# Mutating a nanobody against a bacterial DUF1801 protein

The target is a bacterial DUF1801 domain-containing protein, and the sequence used may cover just one domain.

Target sequence: MPGWKGDIGRQLHALIVATVPDVAMAVRWNSPFYGIEGNGWFVSYHCFPRYVKVTFLTGSGLDPLPPVDSKHETVRYLHVSDESPLDETQFVDWIRQASTLPGADMF

Starting nanobody: QVQLVETGGGLVQPGGSLRLSCTASGFTVSDKDMTWYRQAPGKQRELVAVIHPKGDKTNYTDSVRGRFTISRDNTKNMVYLQMNSLKPEDTAVYYCNVLGTKSWGQGTQVTVSS

The target site has two largely helical stretches. One runs from Ala14 through Ala18 and Thr19 to the loop residues Pro21 and Asp22; the other runs from loop residue Asp87 through Glu88, Thr89 and Val92 to Arg96. The nanobody meets them with its framework and three binding loops, CDR1 to CDR3.

Numbering is sequential along each chain, not by an antibody scheme. All structures and binding outcomes are computed, and none has been checked by experiment. Each variant is compared with its parent, the best design so far.

## Gly100Gln and Lys102Leu

Might the Gly100Gln/Lys102Leu variant be expected to bind the target more poorly?

Result: Yes, far poorer binding is expected.

In the parent's CDR3, the Gly100 backbone hydrogen-bonds to target Thr89, and Lys102 rests against the same residue. The variant cannot be placed reliably. Glutamine may crowd this close approach, while leucine removes a positive charge near acidic target residues. Neither mutation is kept.

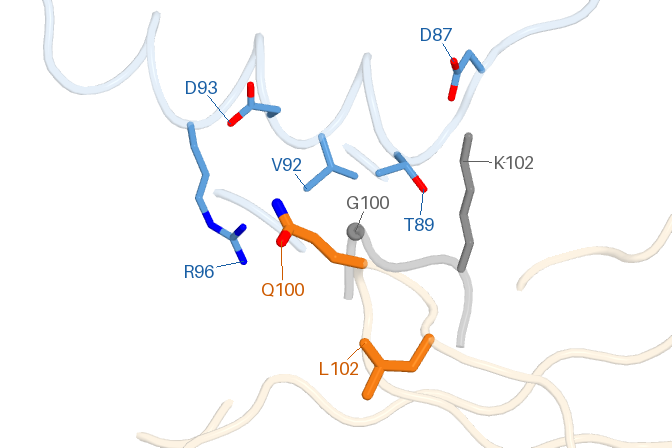
Gly100Gln and Lys102Leu, with old side chains gray, new ones orange, and target residues including Asp87, Thr89 and Val92 blue. The close-ups each come from a single predicted structure, whose polar contacts are dashed; the text follows the consensus of the predictions, so the two can differ.

## Lys57Phe and Lys102Gln

Do Lys57Phe and Lys102Gln render the binder less effective at binding the target?

Result: Yes, it is predicted to be far less effective.

In CDR2, Lys57 lies against target Pro21 and forms a salt bridge with target Asp22. Phenylalanine cannot form that bridge, and Gln102 removes another positive charge. Weaker attraction to this acidic site may explain why no convincing complex emerges. The parent stays.

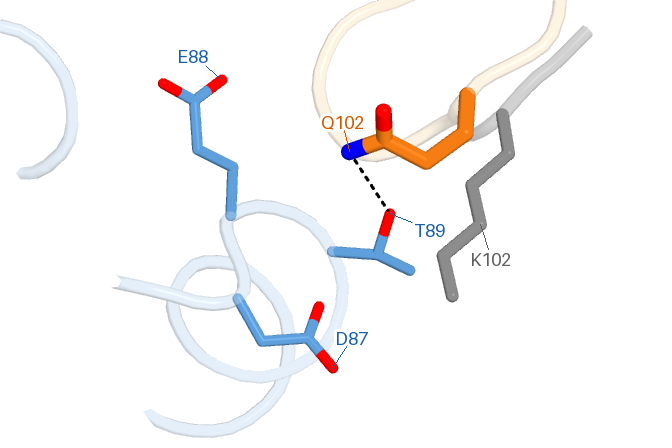
Lys102Gln beside target Asp87, Glu88 and Thr89.

## Pro53Gly and Lys102Arg

Claim: the Pro53Gly/Lys102Arg variant and the parent bind the target about equally. True or false?

Result: False; the variant is predicted to bind better.

Arg102 keeps lysine's contact with target Thr89 and adds a salt bridge to target Asp87, plausibly because its broad charged tip reaches farther. Position 53 in CDR2 has no consistent target contact before or after, although glycine could loosen the loop. The bridge is an appealing explanation, but neither mutation is tested alone. Both are carried forward.

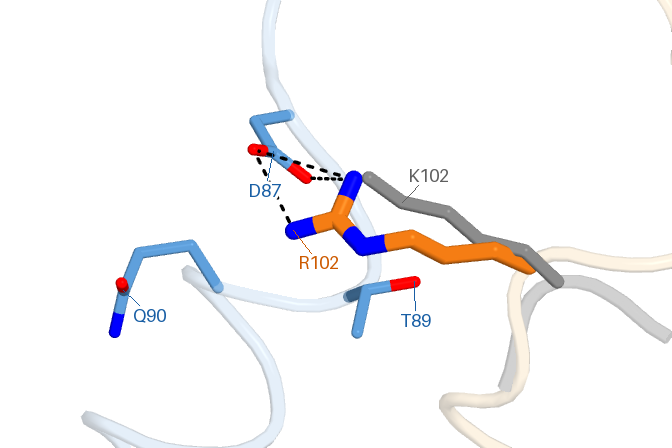
Lys102Arg beside target Asp87, Thr89 and Gln90.

## Val50Arg and Gly100Tyr

Would Val50Arg and Gly100Tyr strengthen the binder's grip on the target?

Result: No, the predicted grip is much weaker.

Val50 in CDR2 sits against target Ala18, a small nonpolar surface that seems ill suited to a long, charged arginine. Tyrosine meanwhile adds a ring where the CDR3 backbone approaches target Thr89. The variant has no dependable binding position and is dropped.

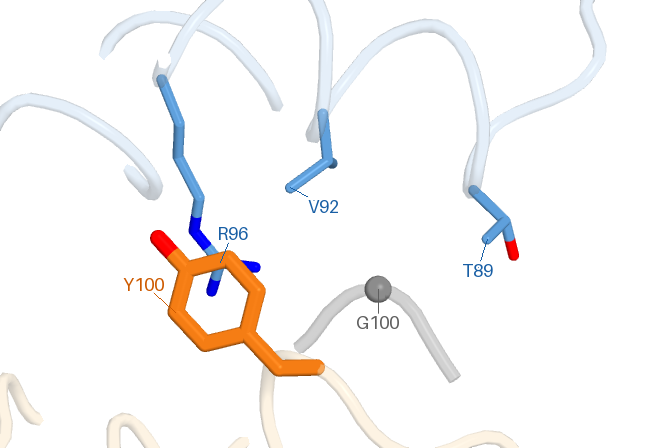
Gly100Tyr laid onto the parent's pose, with target Thr89, Val92 and Arg96.

## Asn59Asp and Gly100Met

Does the Asn59Asp/Gly100Met variant bind the target more tightly than the parent?

Result: No; modelled binding is far weaker.

Asn59 in CDR2 only grazes target Val17, whereas Gly100 hydrogen-bonds to target Thr89. Methionine's bulk is therefore the likelier problem, although the new negative charge could also matter. The modelled complex is too uncertain to separate them, and the parent stays.

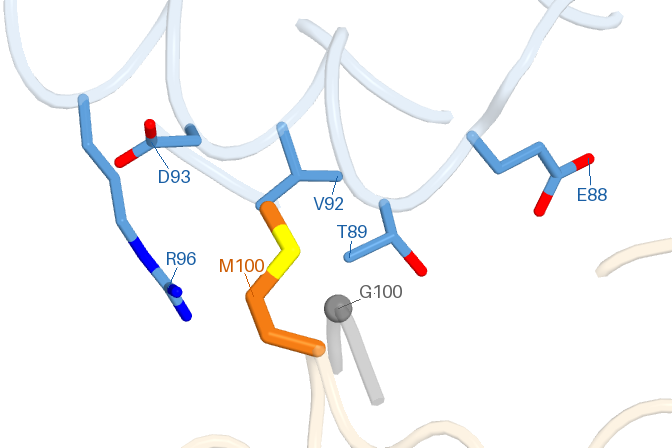
Gly100Met overlaid on the parent's pose, near target Glu88, Thr89 and Val92.

## Gly100Ser and Arg102Lys

For the Gly100Ser/Arg102Lys variant, in which direction, if any, does binding change?

Result: Downward: predicted binding deteriorates sharply.

Returning to lysine probably gives up the bridge to target Asp87. Yet the starting design has a defined interface with Lys102, and this variant has none. That suggests even a small serine is unwelcome at binder position 100, whether through crowding or lost backbone flexibility. Neither mutation is kept.

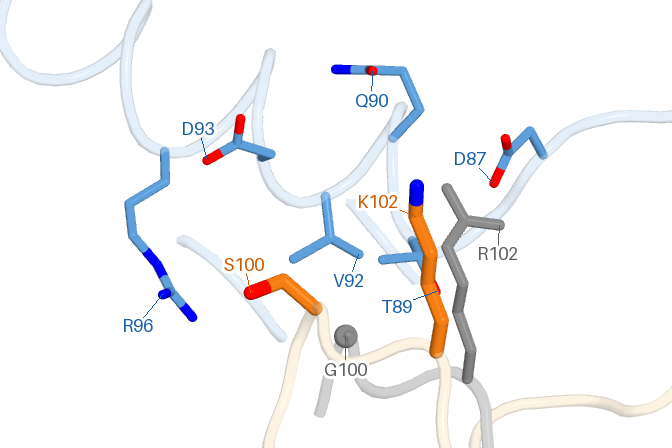
Gly100Ser and Arg102Lys near target Asp87, Thr89 and Val92.

## Leu99Ile and Gly100Arg

Might the Leu99Ile/Gly100Arg variant be expected to bind more poorly?

Result: Yes, much poorer binding is expected.

Leu99 in CDR3 links both stretches of the site, nestling against target Ala18, Thr19 and Val92 while its backbone hydrogen-bonds to target Arg96. Isoleucine branches closer to the backbone and may fit differently, and arginine adds considerable bulk next door. No reliable placement is found, and the parent stays.

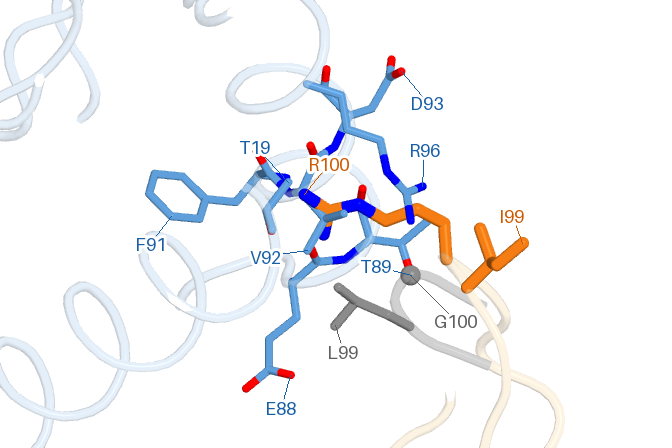
Leu99Ile and Gly100Arg laid onto the parent's pose, near target Thr19, Thr89, Val92 and Arg96.

## Gly100Thr and Arg102Tyr

Do Gly100Thr and Arg102Tyr make the binder less effective?

Result: Yes, far less effective in the prediction.

Threonine's branched side chain may restrict the backbone that bonds to target Thr89. Tyrosine lacks the charge to replace arginine's salt bridge with target Asp87. The variant's own contacts remain unresolved, and it is discarded.

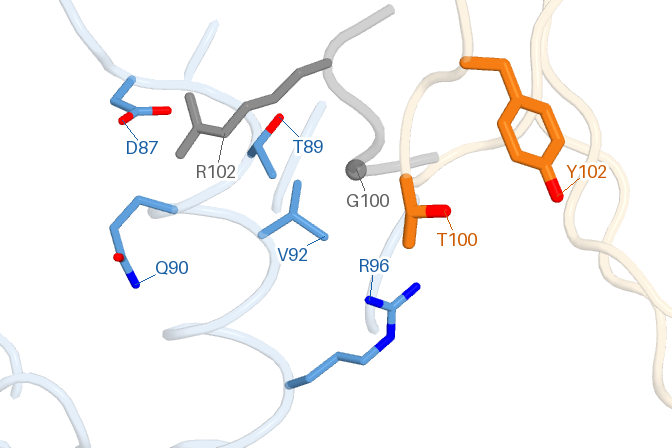
Gly100Thr and Arg102Tyr near target Asp87, Thr89 and Val92.

## Gly100Asn and Arg102His

Claim: the Gly100Asn/Arg102His variant and the parent bind about equally. True or false?

Result: False; the variant is expected to bind far worse.

Asparagine can adopt some backbone shapes typical of glycine, but still needs room beside target Thr89. Histidine, shorter than arginine and mostly neutral, is an unlikely partner for target Asp87. No trustworthy arrangement emerges, and the parent stays.

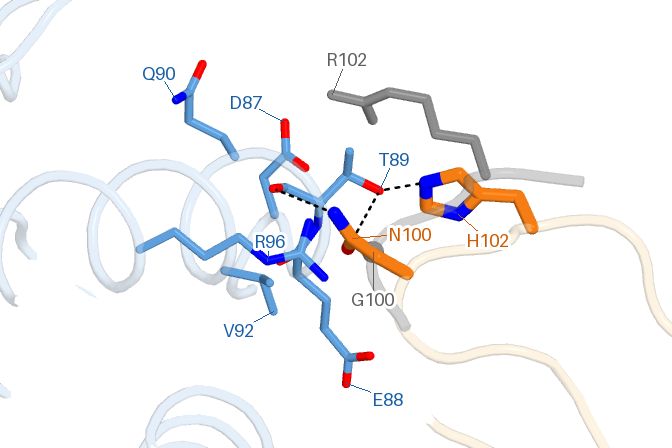
Gly100Asn and Arg102His near target Asp87, Glu88 and Thr89.

## Asp33Tyr and Leu99Trp

Would Asp33Tyr and Leu99Trp strengthen the binder's grip?

Result: No, they greatly weaken the modelled grip.

Asp33 in CDR1 forms a salt bridge with target Arg96, which neutral tyrosine cannot preserve. Tryptophan may also overfill leucine's place among target Ala18, Thr19 and Val92. Either could explain the lack of a well-defined complex. Neither is kept.

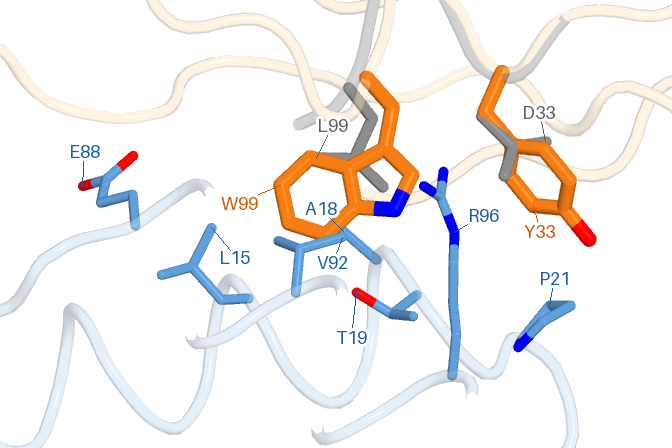
Asp33Tyr and Leu99Trp overlaid on the parent's pose, near target Ala18, Thr19, Val92 and Arg96.

## Asp33Arg and Thr101Arg

Does the Asp33Arg/Thr101Arg variant bind more tightly than the parent?

Result: No; predicted binding is much weaker.

Reversing the charge at binder position 33 probably turns attraction to target Arg96 into repulsion. Thr101 in CDR3 only brushes target Thr89, so it has less to lose, although arginine could disturb the loop. The variant's placement is uncertain, and it is dropped.

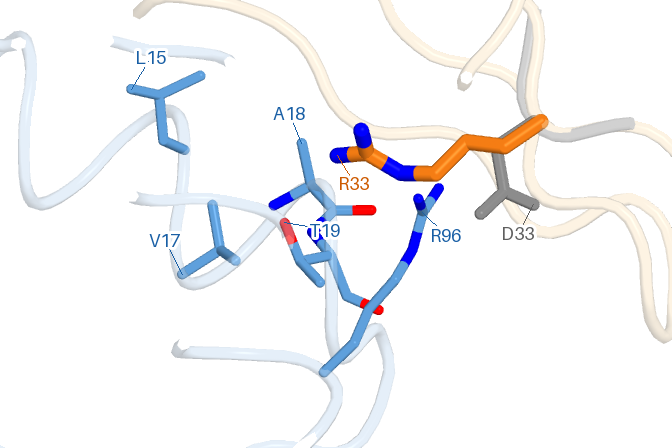
Asp33Arg laid onto the parent's pose, near target Ala18, Thr19 and Arg96.

## Val50Glu and Leu99Tyr

For the Val50Glu/Leu99Tyr variant, which way, if any, does binding move?

Result: Downward: computed binding deteriorates greatly.

Both original side chains make nonpolar contact with target Ala18. Glutamate would bring a charge to that surface, and tyrosine a larger ring with a polar tip. Such mismatches may explain why no credible fit is found. The parent stays.

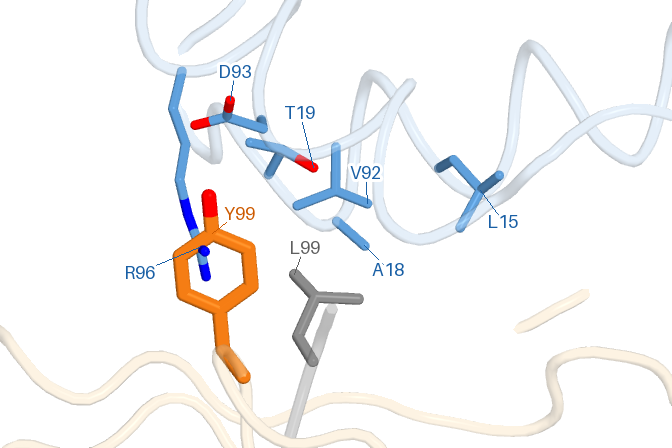
Leu99Tyr overlaid on the parent's pose, near target Ala18, Thr19 and Val92.

## Val50Ala and Gly100Asn

Might the Val50Ala/Gly100Asn variant be expected to bind more poorly?

Result: Yes, far poorer binding is expected.

Alanine may be too short to maintain valine's contact with target Ala18. However, Asn100 again appears in a variant with no settled binding position, so this says little about alanine itself. Both mutations are dropped.

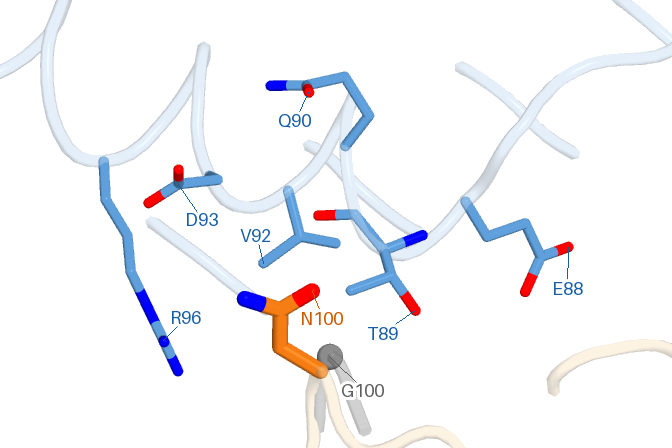
Gly100Asn near target Thr89, Val92 and Arg96.

## Thr101Gln and Arg102His

Do Thr101Gln and Arg102His render the binder less effective?

Result: Yes, it is predicted to be less effective.

Gln101 skims target Thr89 much as threonine does. His102 still rests against Thr89 and gains a hydrogen bond to it, but the salt bridge to target Asp87 disappears. Elsewhere, binder Lys57 loses its packing against target Pro21. The new bond apparently does not repay these losses, and the parent stays.

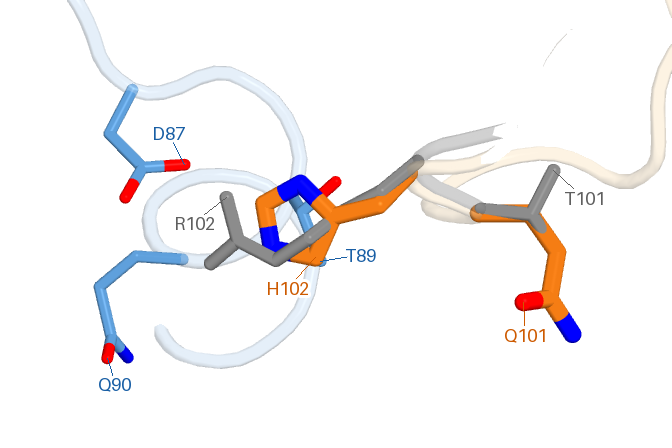
Thr101Gln and Arg102His beside target Asp87, Thr89 and Gln90.

## Asp31Glu and Thr101Ser

Claim: the Asp31Glu/Thr101Ser variant and the parent bind about equally. True or false?

Result: False; the variant is expected to bind better.

Both mutations are conservative and peripheral. Position 31 in CDR1 stays acidic, with no lasting target contact, while Ser101 lacks threonine's methyl group but still just grazes target Thr89. These contacts do not explain the gain. Both mutations are carried forward.

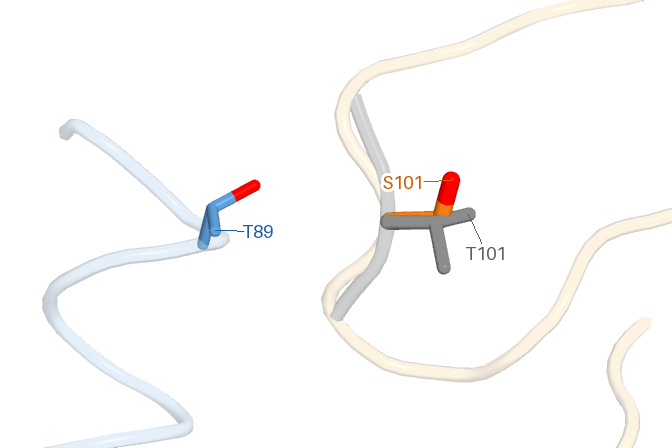
Thr101Ser beside target Thr89.

## Asp33Ser and Gly100Tyr

Would Asp33Ser and Gly100Tyr strengthen the binder's grip?

Result: No, the predicted grip weakens greatly.

Serine is small but cannot supply aspartate's charge opposite target Arg96. Tyrosine may again obstruct the backbone's approach to target Thr89. The variant cannot be positioned with any certainty and is discarded.

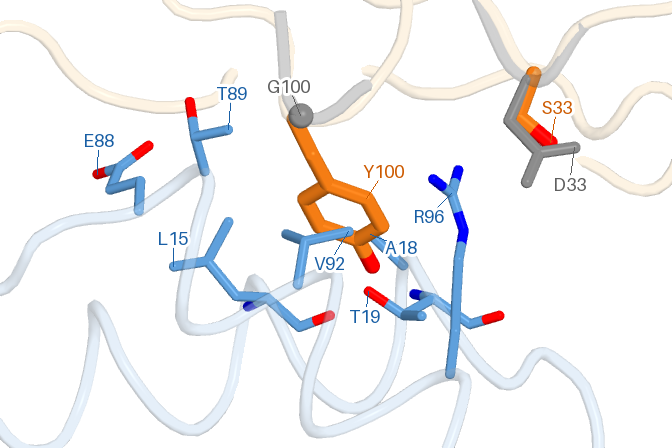
Asp33Ser and Gly100Tyr laid onto the parent's pose, near target Thr19, Thr89 and Arg96.

## Leu99Arg and Arg102Lys

Does the Leu99Arg/Arg102Lys variant bind more tightly than the parent?

Result: No; modelled binding is far weaker.

Arg99 would push a charge into the largely nonpolar patch at target Ala18, Thr19 and Val92. Since the starting design accommodates Lys102, Arg99 is the likelier reason no clear complex emerges, though losing the bridge to target Asp87 may contribute. The parent stays.

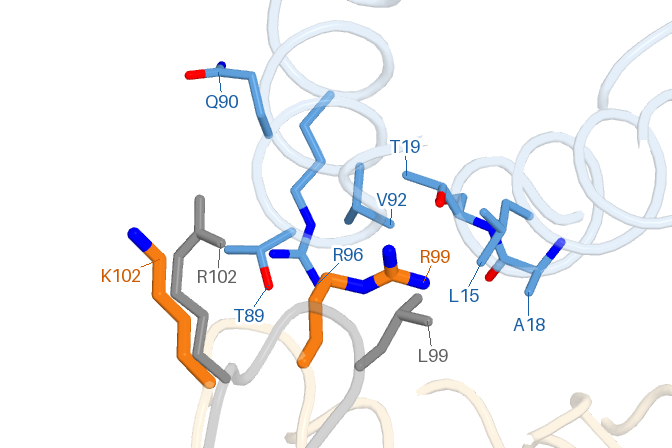
Leu99Arg and Arg102Lys overlaid on the parent's pose, near target Ala18, Thr19, Thr89 and Val92.

## Asp33Tyr and Leu99Phe

For the Asp33Tyr/Leu99Phe variant, what is the direction of any change in binding?

Result: Downward: predicted binding deteriorates sharply.

Phenylalanine keeps binder position 99 hydrophobic, but its rigid ring may fit poorly between target Ala18 and Val92. Tyr33 also forfeits the salt bridge to target Arg96, so the ring cannot be judged alone. The interface is unresolved, and neither mutation is kept.

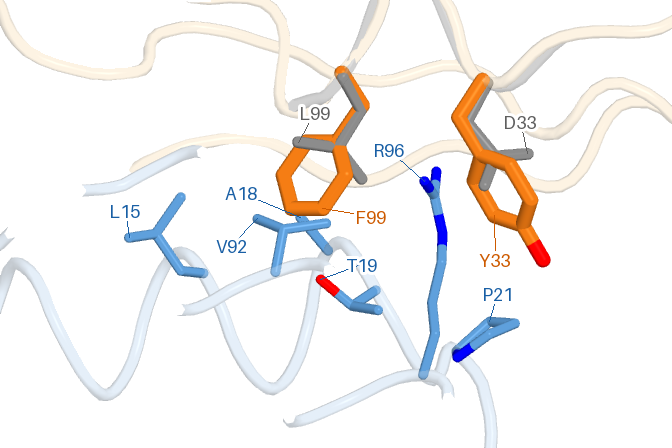
Asp33Tyr and Leu99Phe laid onto the parent's pose, near target Ala18, Thr19, Val92 and Arg96.

## Pro53Gly, Lys102Arg, Asp31Glu and Thr101Ser together

The best design carries these four mutations. It is predicted to bind far better than the starting nanobody, with moderate confidence in its modelled interface.

Final sequence: QVQLVETGGGLVQPGGSLRLSCTASGFTVSEKDMTWYRQAPGKQRELVAVIHGKGDKTNYTDSVRGRFTISRDNTKNMVYLQMNSLKPEDTAVYYCNVLGSRSWGQGTQVTVSS

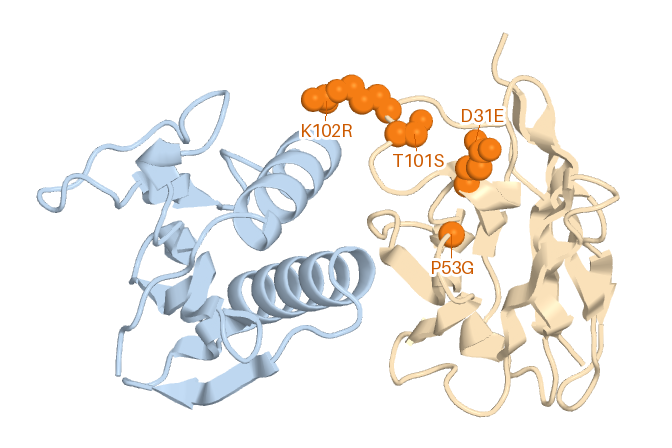
The whole final complex, with the target pale blue, the binder pale orange and side chains that differ from the start as orange spheres.

## What this target wants from a binder

The predictions favor a compact nonpolar centre: binder Leu99 against target Ala18, Thr19 and Val92, Val50 against target Ala18, and framework Leu47 against target Ala14. Around it they favor complementary charges, with Asp33 facing target Arg96, Lys57 facing target Asp22, and Arg102 reaching target Asp87, a bridge that neither lysine nor histidine makes in the models.

Hydrogen bonds complete the modelled interface, from the Gly100 backbone to target Thr89, framework Tyr37 to target Glu88, and His52 to the backbone of target Ala18. Binder Tyr37, Leu47 and His52 are never varied, so their alternatives remain unknown.

The predictions argue against any side chain at binder position 100, rings or charges at 99, charges at 50, and loss of the acid at 33. Because mutations always come in pairs, these preferences are inferences. The predicted gains come from variants that leave these central residues intact and make modest changes around the edge.